Engineer: The site on this Bacteroidota response regulator puts acidic side chains right beside exposed aromatic and aliphatic ones. How does a nanobody satisfy charge and cover a greasy surface at once?

The target is: MKHKLVLLVDDDADNNFVNAWILKKEFAEEVEAKQSAQEAIEYLRQRSNLRLELPSVIFLDIRMPIMDGFAFLDEFEKLSSHVKENCKIVMLSSSFDKSDYNRAMDNSHVVKYINKPLTPEALNDIK

The starting nanobody is: QVQLVESGGGLVQAGDSLRLSCAASGRTSSILLMGWFRQAPGKERERVASILPSTGSTDYADSVKGRFTISRDNAKRTLYLQMNTLKPEDTAVYYCAAYTLSSKRYWGQGTQVTVSS

This is the structural model for those sequences.
């Protein structure tokens, strides 16, 4: 059964294009993509304030200019409990980095760490 | 390794059409996405168009929507950019790019397109 809505956060438009297509095919009915962490945080705040459906999963790139994926996690923690209880985070990386992996998986909202680009196999165990 | 070679650039007048080609060789089976970028003098390289070879789905920069068409001949492993209604603002070096399974992007050497008013 597919998720209804997921959020994809990556500053590279081609990453978003590839990954949104894979997600829409394999994982979700709708995919919202944002090219900055700041836009993604504001999107979540607005949907919560307007009582709209929240993305069940957030696919979050680690390396982004200005506000990176870890800074996103810090801002995410400041959001309402409604958002934090309903949105799981999957971290994305262009290459494996054990320090980034450990740091990502220490965050209680992060459920998985995946190398880009997404594959159907990487998505199989995300509920 | 993926190698990309662009061709088809040149000098044209505003309103003209031009078709760019990009021949891909090497480990082309690892390519997830191909595209065209451009860089005008004094500006950053910007994305123009992208295509998913597996489905033919495309995505375009707003500045070229409706005027440019990206396409691919899978048998020839050749990427095309059909550029219609060219404007002086389209003057740039155009680069072919391939995005692979390892999230690595490969670039061609570029082909110059110059649009005179």
């Amino acid at each position: 059964m597919k998720h209804k809505l997921v959020l994809l956060v990556d500053d590279d438009a081609d990453n978003n294009f590839v990954n949104a297509w894979i997600l829409k095919k394999e994982f979700a009915e709708e995919v919202e993509a944002k090219q900055s962490a700041q836009e993604a945080i504001e999107y979540l705040r607005q949907r919560s304030n307007l009582r709209l459906e929240l993305p069940s999963v957030i696919f979050l790139d680690i390396r982004m200019p200005i506000m990176d994926g870890f800074a996103f996690l810090d801002e995410f923690e400041k959001l309402s409990s409604h958002v934090k209880e309903n949105c799981k985070i999957v971290m994305l990386s262009s290459s494996f980095d054990k320090s980034d992996y450990n740091r990502a998986m220490d965050n209680s909202h992060v459920v998985k760490y995946i190398n880009k680009p997404l594959t159907p196999e990487a998505l199989n165990d995300i509920k | 390794q993926v190698q990309l070679v662009e061709s088809g650039g040149g000098l044209v007048q505003a309103g003209d059409s031009l078709r760019l080609s990009c021949a891909a060789s090497g480990r082309t089976s690892s390519i997830l996405l191909m595209g065209w970028f451009r860089q005008a003098p004094g500006k950053e390289r910007e994305r123009v168009a992208s295509i998913l070879p597996s489905t033919g789905s495309t995505d375009y920069a707003d500045s070229v929507k409706g005027r440019f068409t990206i396409s691919r001949d899978n048998a020839k492993r050749t990427l095309y950019l059909q550029m219609n209604t060219l404007k002086p603002e389209d003057t740039a070096v155009y680069y072919c790019a391939a995005y692979t399974l390892s999230s690595k992007r490969y670039w061609g050497q570029g082909t110059q397109v110059t649009v005179s008013s």

Analyst: Every structure and outcome here is computed, with no measured affinity behind it. With each chain numbered sequentially, the target offers Asp12 in a loop, Asp14, Asn15, Phe17, Val18 and Trp21 along a helix, and Lys116 and Pro117 in another loop. Each mutant is compared with the template, the leading design at that point.

Engineer: What happens on swapping the binder's arginine 105 to lysine?

Analyst: It is predicted to be harmful, so the template stays. Arg105, in CDR3, forms salt bridges with the target's Asp12 and Asp14, and the mutant has no reliable placement. Lysine keeps the charge, so this template may depend on arginine's broader, forked tip.

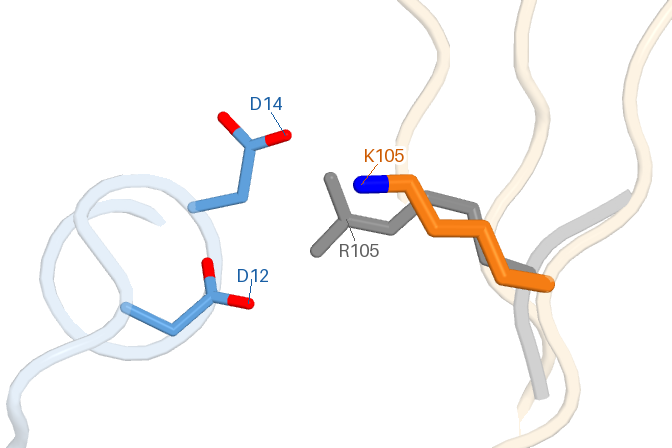
Arginine 105 to lysine, overlaid on the template's pose near Asp12 and Asp14, with the old side chain gray, the new one orange and target residues blue. Only one of the repeated predictions is pictured each time, with dashes for its possible hydrogen bonds; the description keeps to bonds found in a majority of the models.

Engineer: How about threonine 55 to aspartate, serine 102 to aspartate and serine 103 to glutamine?

Analyst: This mutant ranks better and becomes the template. In CDR2, Thr55 rested against the target's Trp21, whereas Asp55 hydrogen bonds to it. In CDR3, Gln103 keeps serine's hydrogen bond to the target's Lys116 backbone and also lies against Lys116 and Pro117. Position 102 has no lasting contact either way. The binder's Leu32 and Ser57 pick up Val18 and Phe17, respectively. No single swap can take the credit.

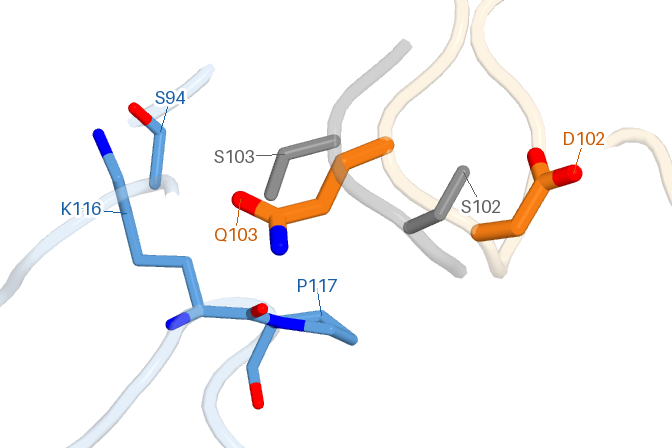
Serine 103 to glutamine and serine 102 to aspartate, with the target's Ser94, Lys116 and Pro117.

Engineer: And leucine 33 to phenylalanine, leucine 52 to methionine and glutamine 103 to threonine?

Analyst: Together they are predicted to be strongly deleterious. Leu33 in CDR1 sat against the target's Asp14, Phe17 and Val18, Leu52 in CDR2 against Phe17 and Trp21, and Gln103 against Lys116 and Pro117. The mutant's position is uncertain. Crowding at the helix is plausible, but the swaps cannot be separated.

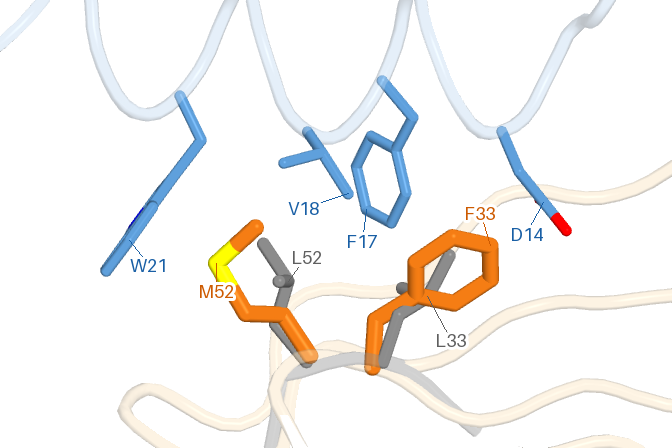
Leucine 33 to phenylalanine and leucine 52 to methionine, overlaid on the template's pose beside Asp14, Phe17, Val18 and Trp21.

Engineer: What about leucine 52 to alanine?

Analyst: That ranks worse. Leucine covers the target's Phe17 and Trp21, while alanine only grazes Phe17. A methyl group is probably too small to bury those rings.

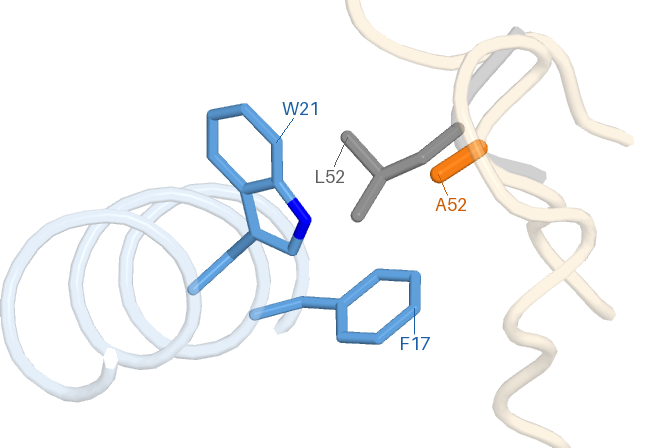
Leucine 52 to alanine, with the target's Phe17 and Trp21.

Engineer: Leucine 32 to tyrosine?

Analyst: The swap is predicted to be very harmful. Leu32, in CDR1, leans on the target's Val18, and with tyrosine no dependable arrangement emerges. The larger, rigid ring may not fit there.

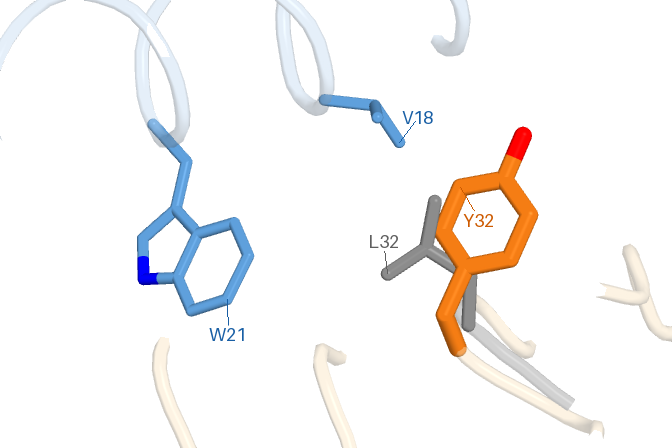
Leucine 32 to tyrosine, overlaid on the template's pose near Val18 and Trp21.

Engineer: What does tyrosine 99 to glycine do?

Analyst: It is predicted to be neutral, and is not kept. Tyr99, in CDR3, hydrogen bonds to the target's Asn15 and touches Val18. Glycine does neither, and the binder's Leu32 also loses Val18. Those contacts apparently add little overall.

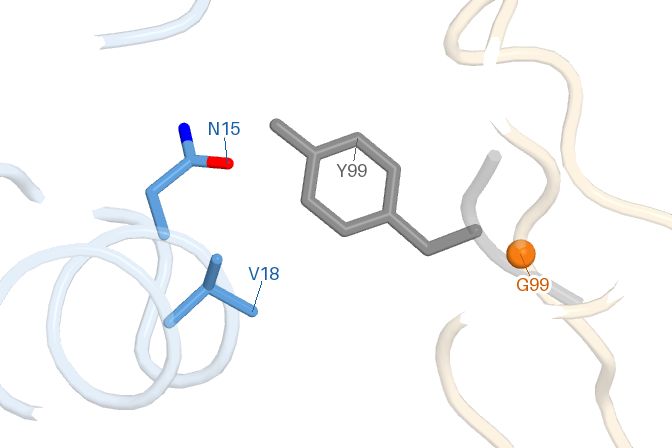
Tyrosine 99 to glycine, with the target's Asn15 and Val18.

Engineer: And leucine 52 to isoleucine?

Analyst: This is predicted to be beneficial, and Ile52 joins the template. Both side chains meet the target's Phe17 and Trp21, so the contacts don't explain the gain. Branching nearer the backbone might suit the rings better while keeping the bulk that alanine lacks.

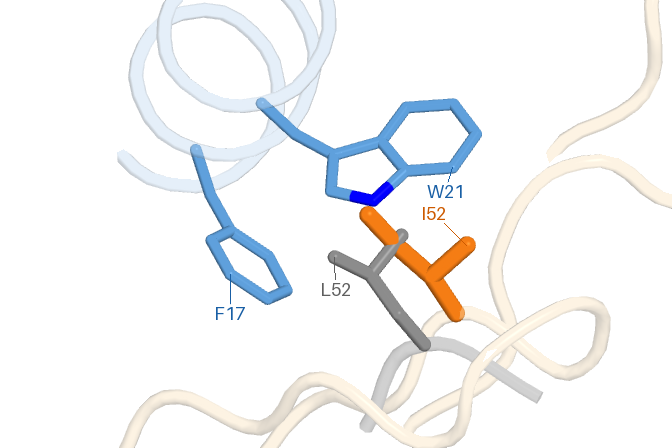
Leucine 52 to isoleucine, with the target's Phe17 and Trp21.

Engineer: How does leucine 101 to isoleucine fare?

Analyst: It ranks about the same, leaving the template unchanged. Either residue at this CDR3 position just brushes the target's Pro117, so branching presumably matters little.

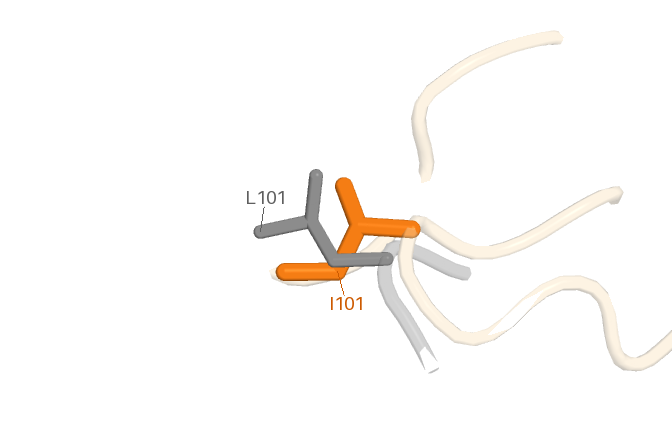
Leucine 101 to isoleucine, with no target residue near enough to draw.

Engineer: Serine 50 to isoleucine?

Analyst: The mutant ranks far worse. Ser50, in CDR2, hydrogen bonds to the target's Asp14 and sits against Phe17, while the mutant cannot be placed with confidence. Isoleucine removes the hydroxyl and puts hydrocarbon bulk beside a carboxylate, and either could be costly.

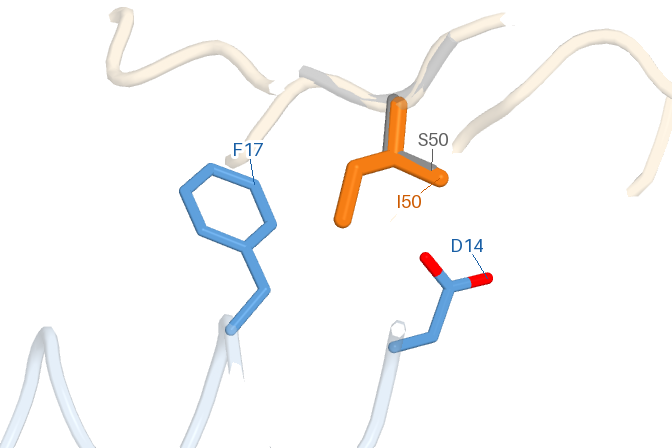
Serine 50 to isoleucine, overlaid on the template's pose near Asp14 and Phe17.

Engineer: What of serine 54 to aspartate, threonine 58 to asparagine and arginine 105 to serine?

Analyst: The combination is predicted to be severely deleterious. In CDR2, Ser54 only skimmed the target's Trp21, and Thr58 its Phe17, while Arg105 paired with Asp12 and Asp14. The mutant has no trustworthy binding mode. Losing a positive charge and adding a negative one may be unfavorable near an acidic patch, but no swap is isolated.

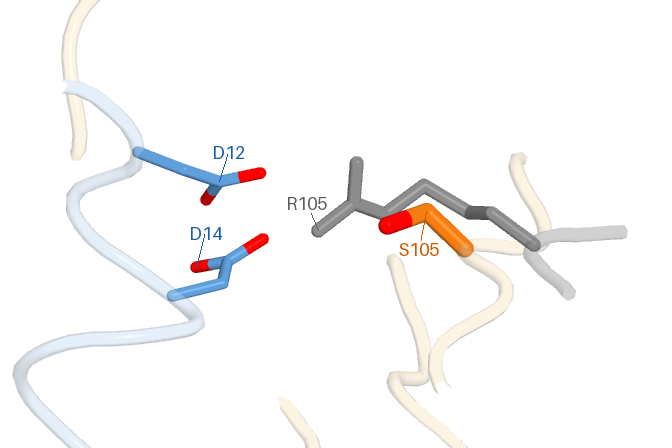
Arginine 105 to serine, with the target's Asp12 and Asp14.

Engineer: Tyrosine 99 to leucine?

Analyst: That is predicted to be harmless, though it is not adopted. Leucine gives up the hydrogen bond to the target's Asn15 and the contact with Val18, with nothing steady in return. As with glycine, the ring seems dispensable.

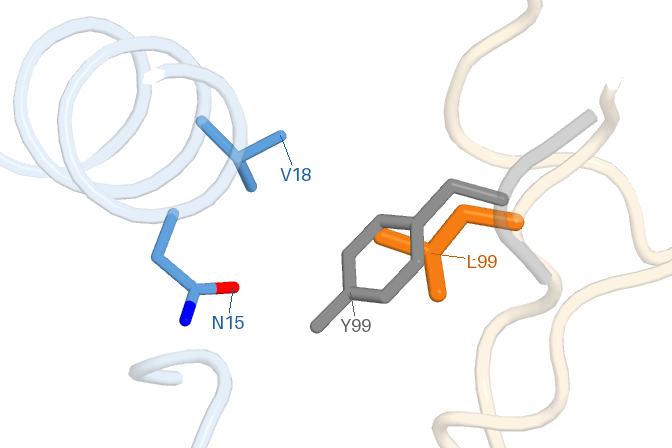
Tyrosine 99 to leucine, with the target's Asn15 and Val18.

Engineer: And tyrosine 99 to arginine?

Analyst: It is predicted to be helpful, and this mutant becomes the template. Arg99 still hydrogen bonds to the target's Asn15 and trades the Val18 contact for a salt bridge with Asp12. Elsewhere, the binder's Leu32 slips from Val18, and Gln103 lets go of Lys116. The new charge pair, which tyrosine, glycine and leucine cannot offer, probably outweighs those losses.

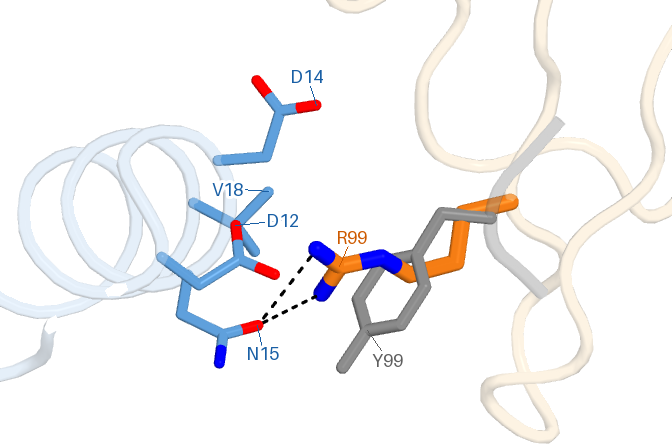
Tyrosine 99 to arginine, with the target's Asp12, Asp14, Asn15 and Val18.

Engineer: What about leucine 33 to tyrosine?

Analyst: It ranks much worse. Leu33 nestles among the target's Asp14, Phe17 and Val18, and the mutant finds no convincing position. An aromatic ring is likely too large here, which also fits the earlier mutant containing Phe33.

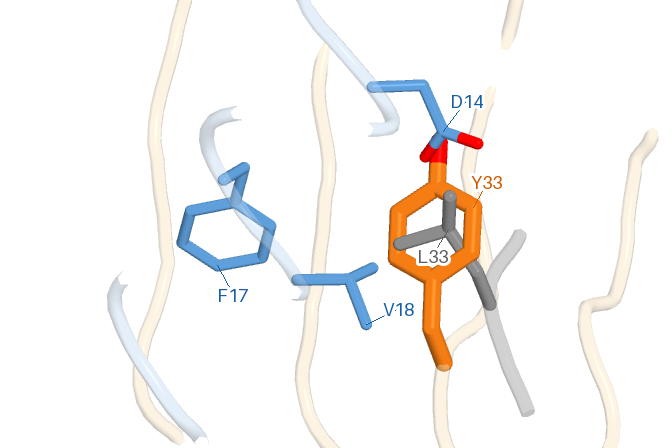
Leucine 33 to tyrosine, with the target's Asp14, Phe17 and Val18.

Engineer: Threonine 100 to serine?

Analyst: This swap is predicted to be neutral, so Thr100 stays. Neither residue at this CDR3 position steadily engages the target, so the lost methyl group probably has little to do there.

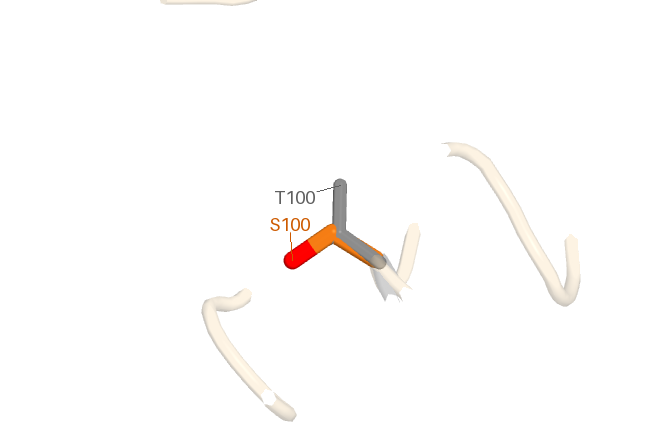
Threonine 100 to serine, with no target residue within drawing range.

Engineer: And serine 57 to aspartate?

Analyst: It is predicted to be deleterious. Ser57, in CDR2, touches the target's Phe17, and aspartate touches both Phe17 and Trp21. Added contact need not help: a larger polar group may shed water against those rings without gaining a hydrogen bond.

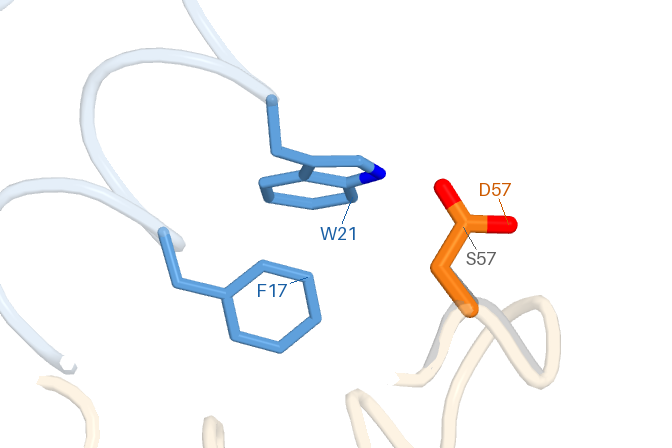
Serine 57 to aspartate, with the target's Phe17 and Trp21.

Engineer: How about arginine 105 to glutamine?

Analyst: The mutant ranks about level with the template, which keeps Arg105. By now that arginine pairs only with the target's Asp12, and glutamine makes no persistent contact. Arg99 also serves Asp12, which may explain why this swap is tolerated when lysine, in the starting design, was not.

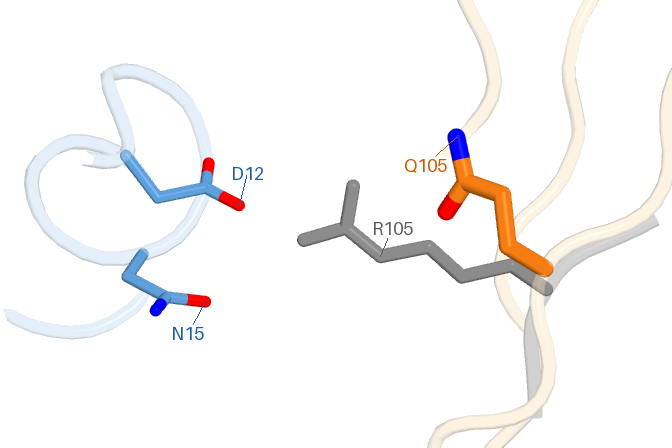
Arginine 105 to glutamine, with the target's Asp12 and Asn15.

Engineer: Proline 53 to valine?

Analyst: It is predicted to be harmless, and is not carried forward. Neither side chain holds on to the target, and CDR2 seems not to need proline's rigidity here.

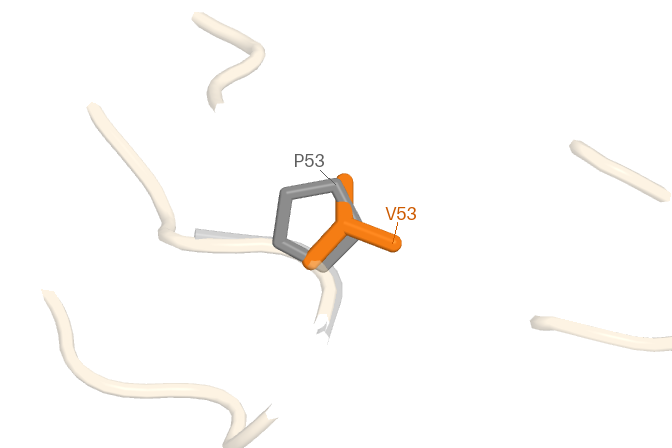
Proline 53 to valine, with no target residue close enough to show.

Engineer: What about leucine 32 to threonine, serine 57 to asparagine and arginine 99 to lysine?

Analyst: That mutant ranks worse. Thr32 loses leucine's faint contact with the target's Val18 and Trp21. Asn57 reaches Trp21 as well as Phe17, as aspartate did. Lys99 keeps the hydrogen bond to Asn15 but loses the salt bridge with Asp12, while the binder's Arg105 regains one with Asp14. The changes at 57 and 99 are both plausible causes, but blame cannot be assigned.

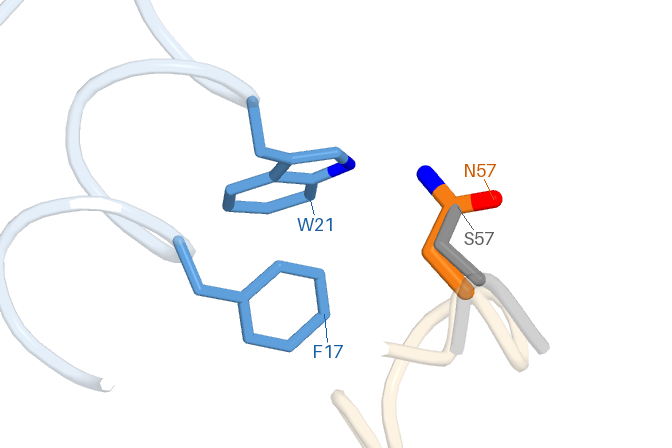
Serine 57 to asparagine, with the target's Phe17 and Trp21.

Engineer: Which design comes out on top?

Analyst: The template carrying Ile52, Asp55, Arg99, Asp102 and Gln103. It ranks far better than the start, and its interface is predicted with confidence.

Its sequence is: QVQLVESGGGLVQAGDSLRLSCAASGRTSSILLMGWFRQAPGKERERVASIIPSDGSTDYADSVKGRFTISRDNAKRTLYLQMNTLKPEDTAVYYCAARTLDQKRYWGQGTQVTVSS

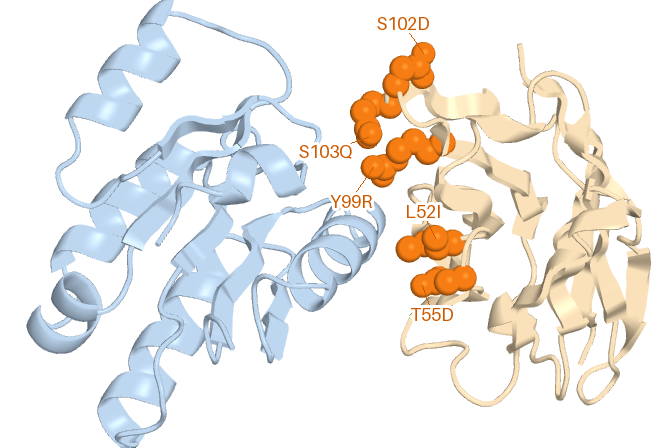
The whole final complex, with the target pale blue, the binder pale orange and side chains that differ from the start as orange spheres.

Engineer: So what does this target want from a binder?

Analyst: The predictions favor aliphatic side chains of moderate size against the helix: the binder's Leu33 at Asp14, Phe17 and Val18, and Ile52 across Phe17 and Trp21. The binder's Ser57 and Asp59 flank Phe17, Asp55 hydrogen bonds to Trp21, and Gln103 rests on Pro117, though the separate worth of those last three is unknown.

At the acidic end, they favor positive charge and hydrogen bond donors. The target's Asp14 takes the binder's small Ser50 and framework Arg47, which also touches Ala13. Arg99 serves both Asp12 and Asn15, and with it present, Arg105 appears replaceable by glutamine. Binder positions 53, 100 and 101 tolerate the swaps tried.

The predictions argue against tyrosine at binder positions 32 and 33, hydrophobic bulk at 50, a tiny side chain at 52, aspartate at 57, and assuming that lysine can stand in for arginine.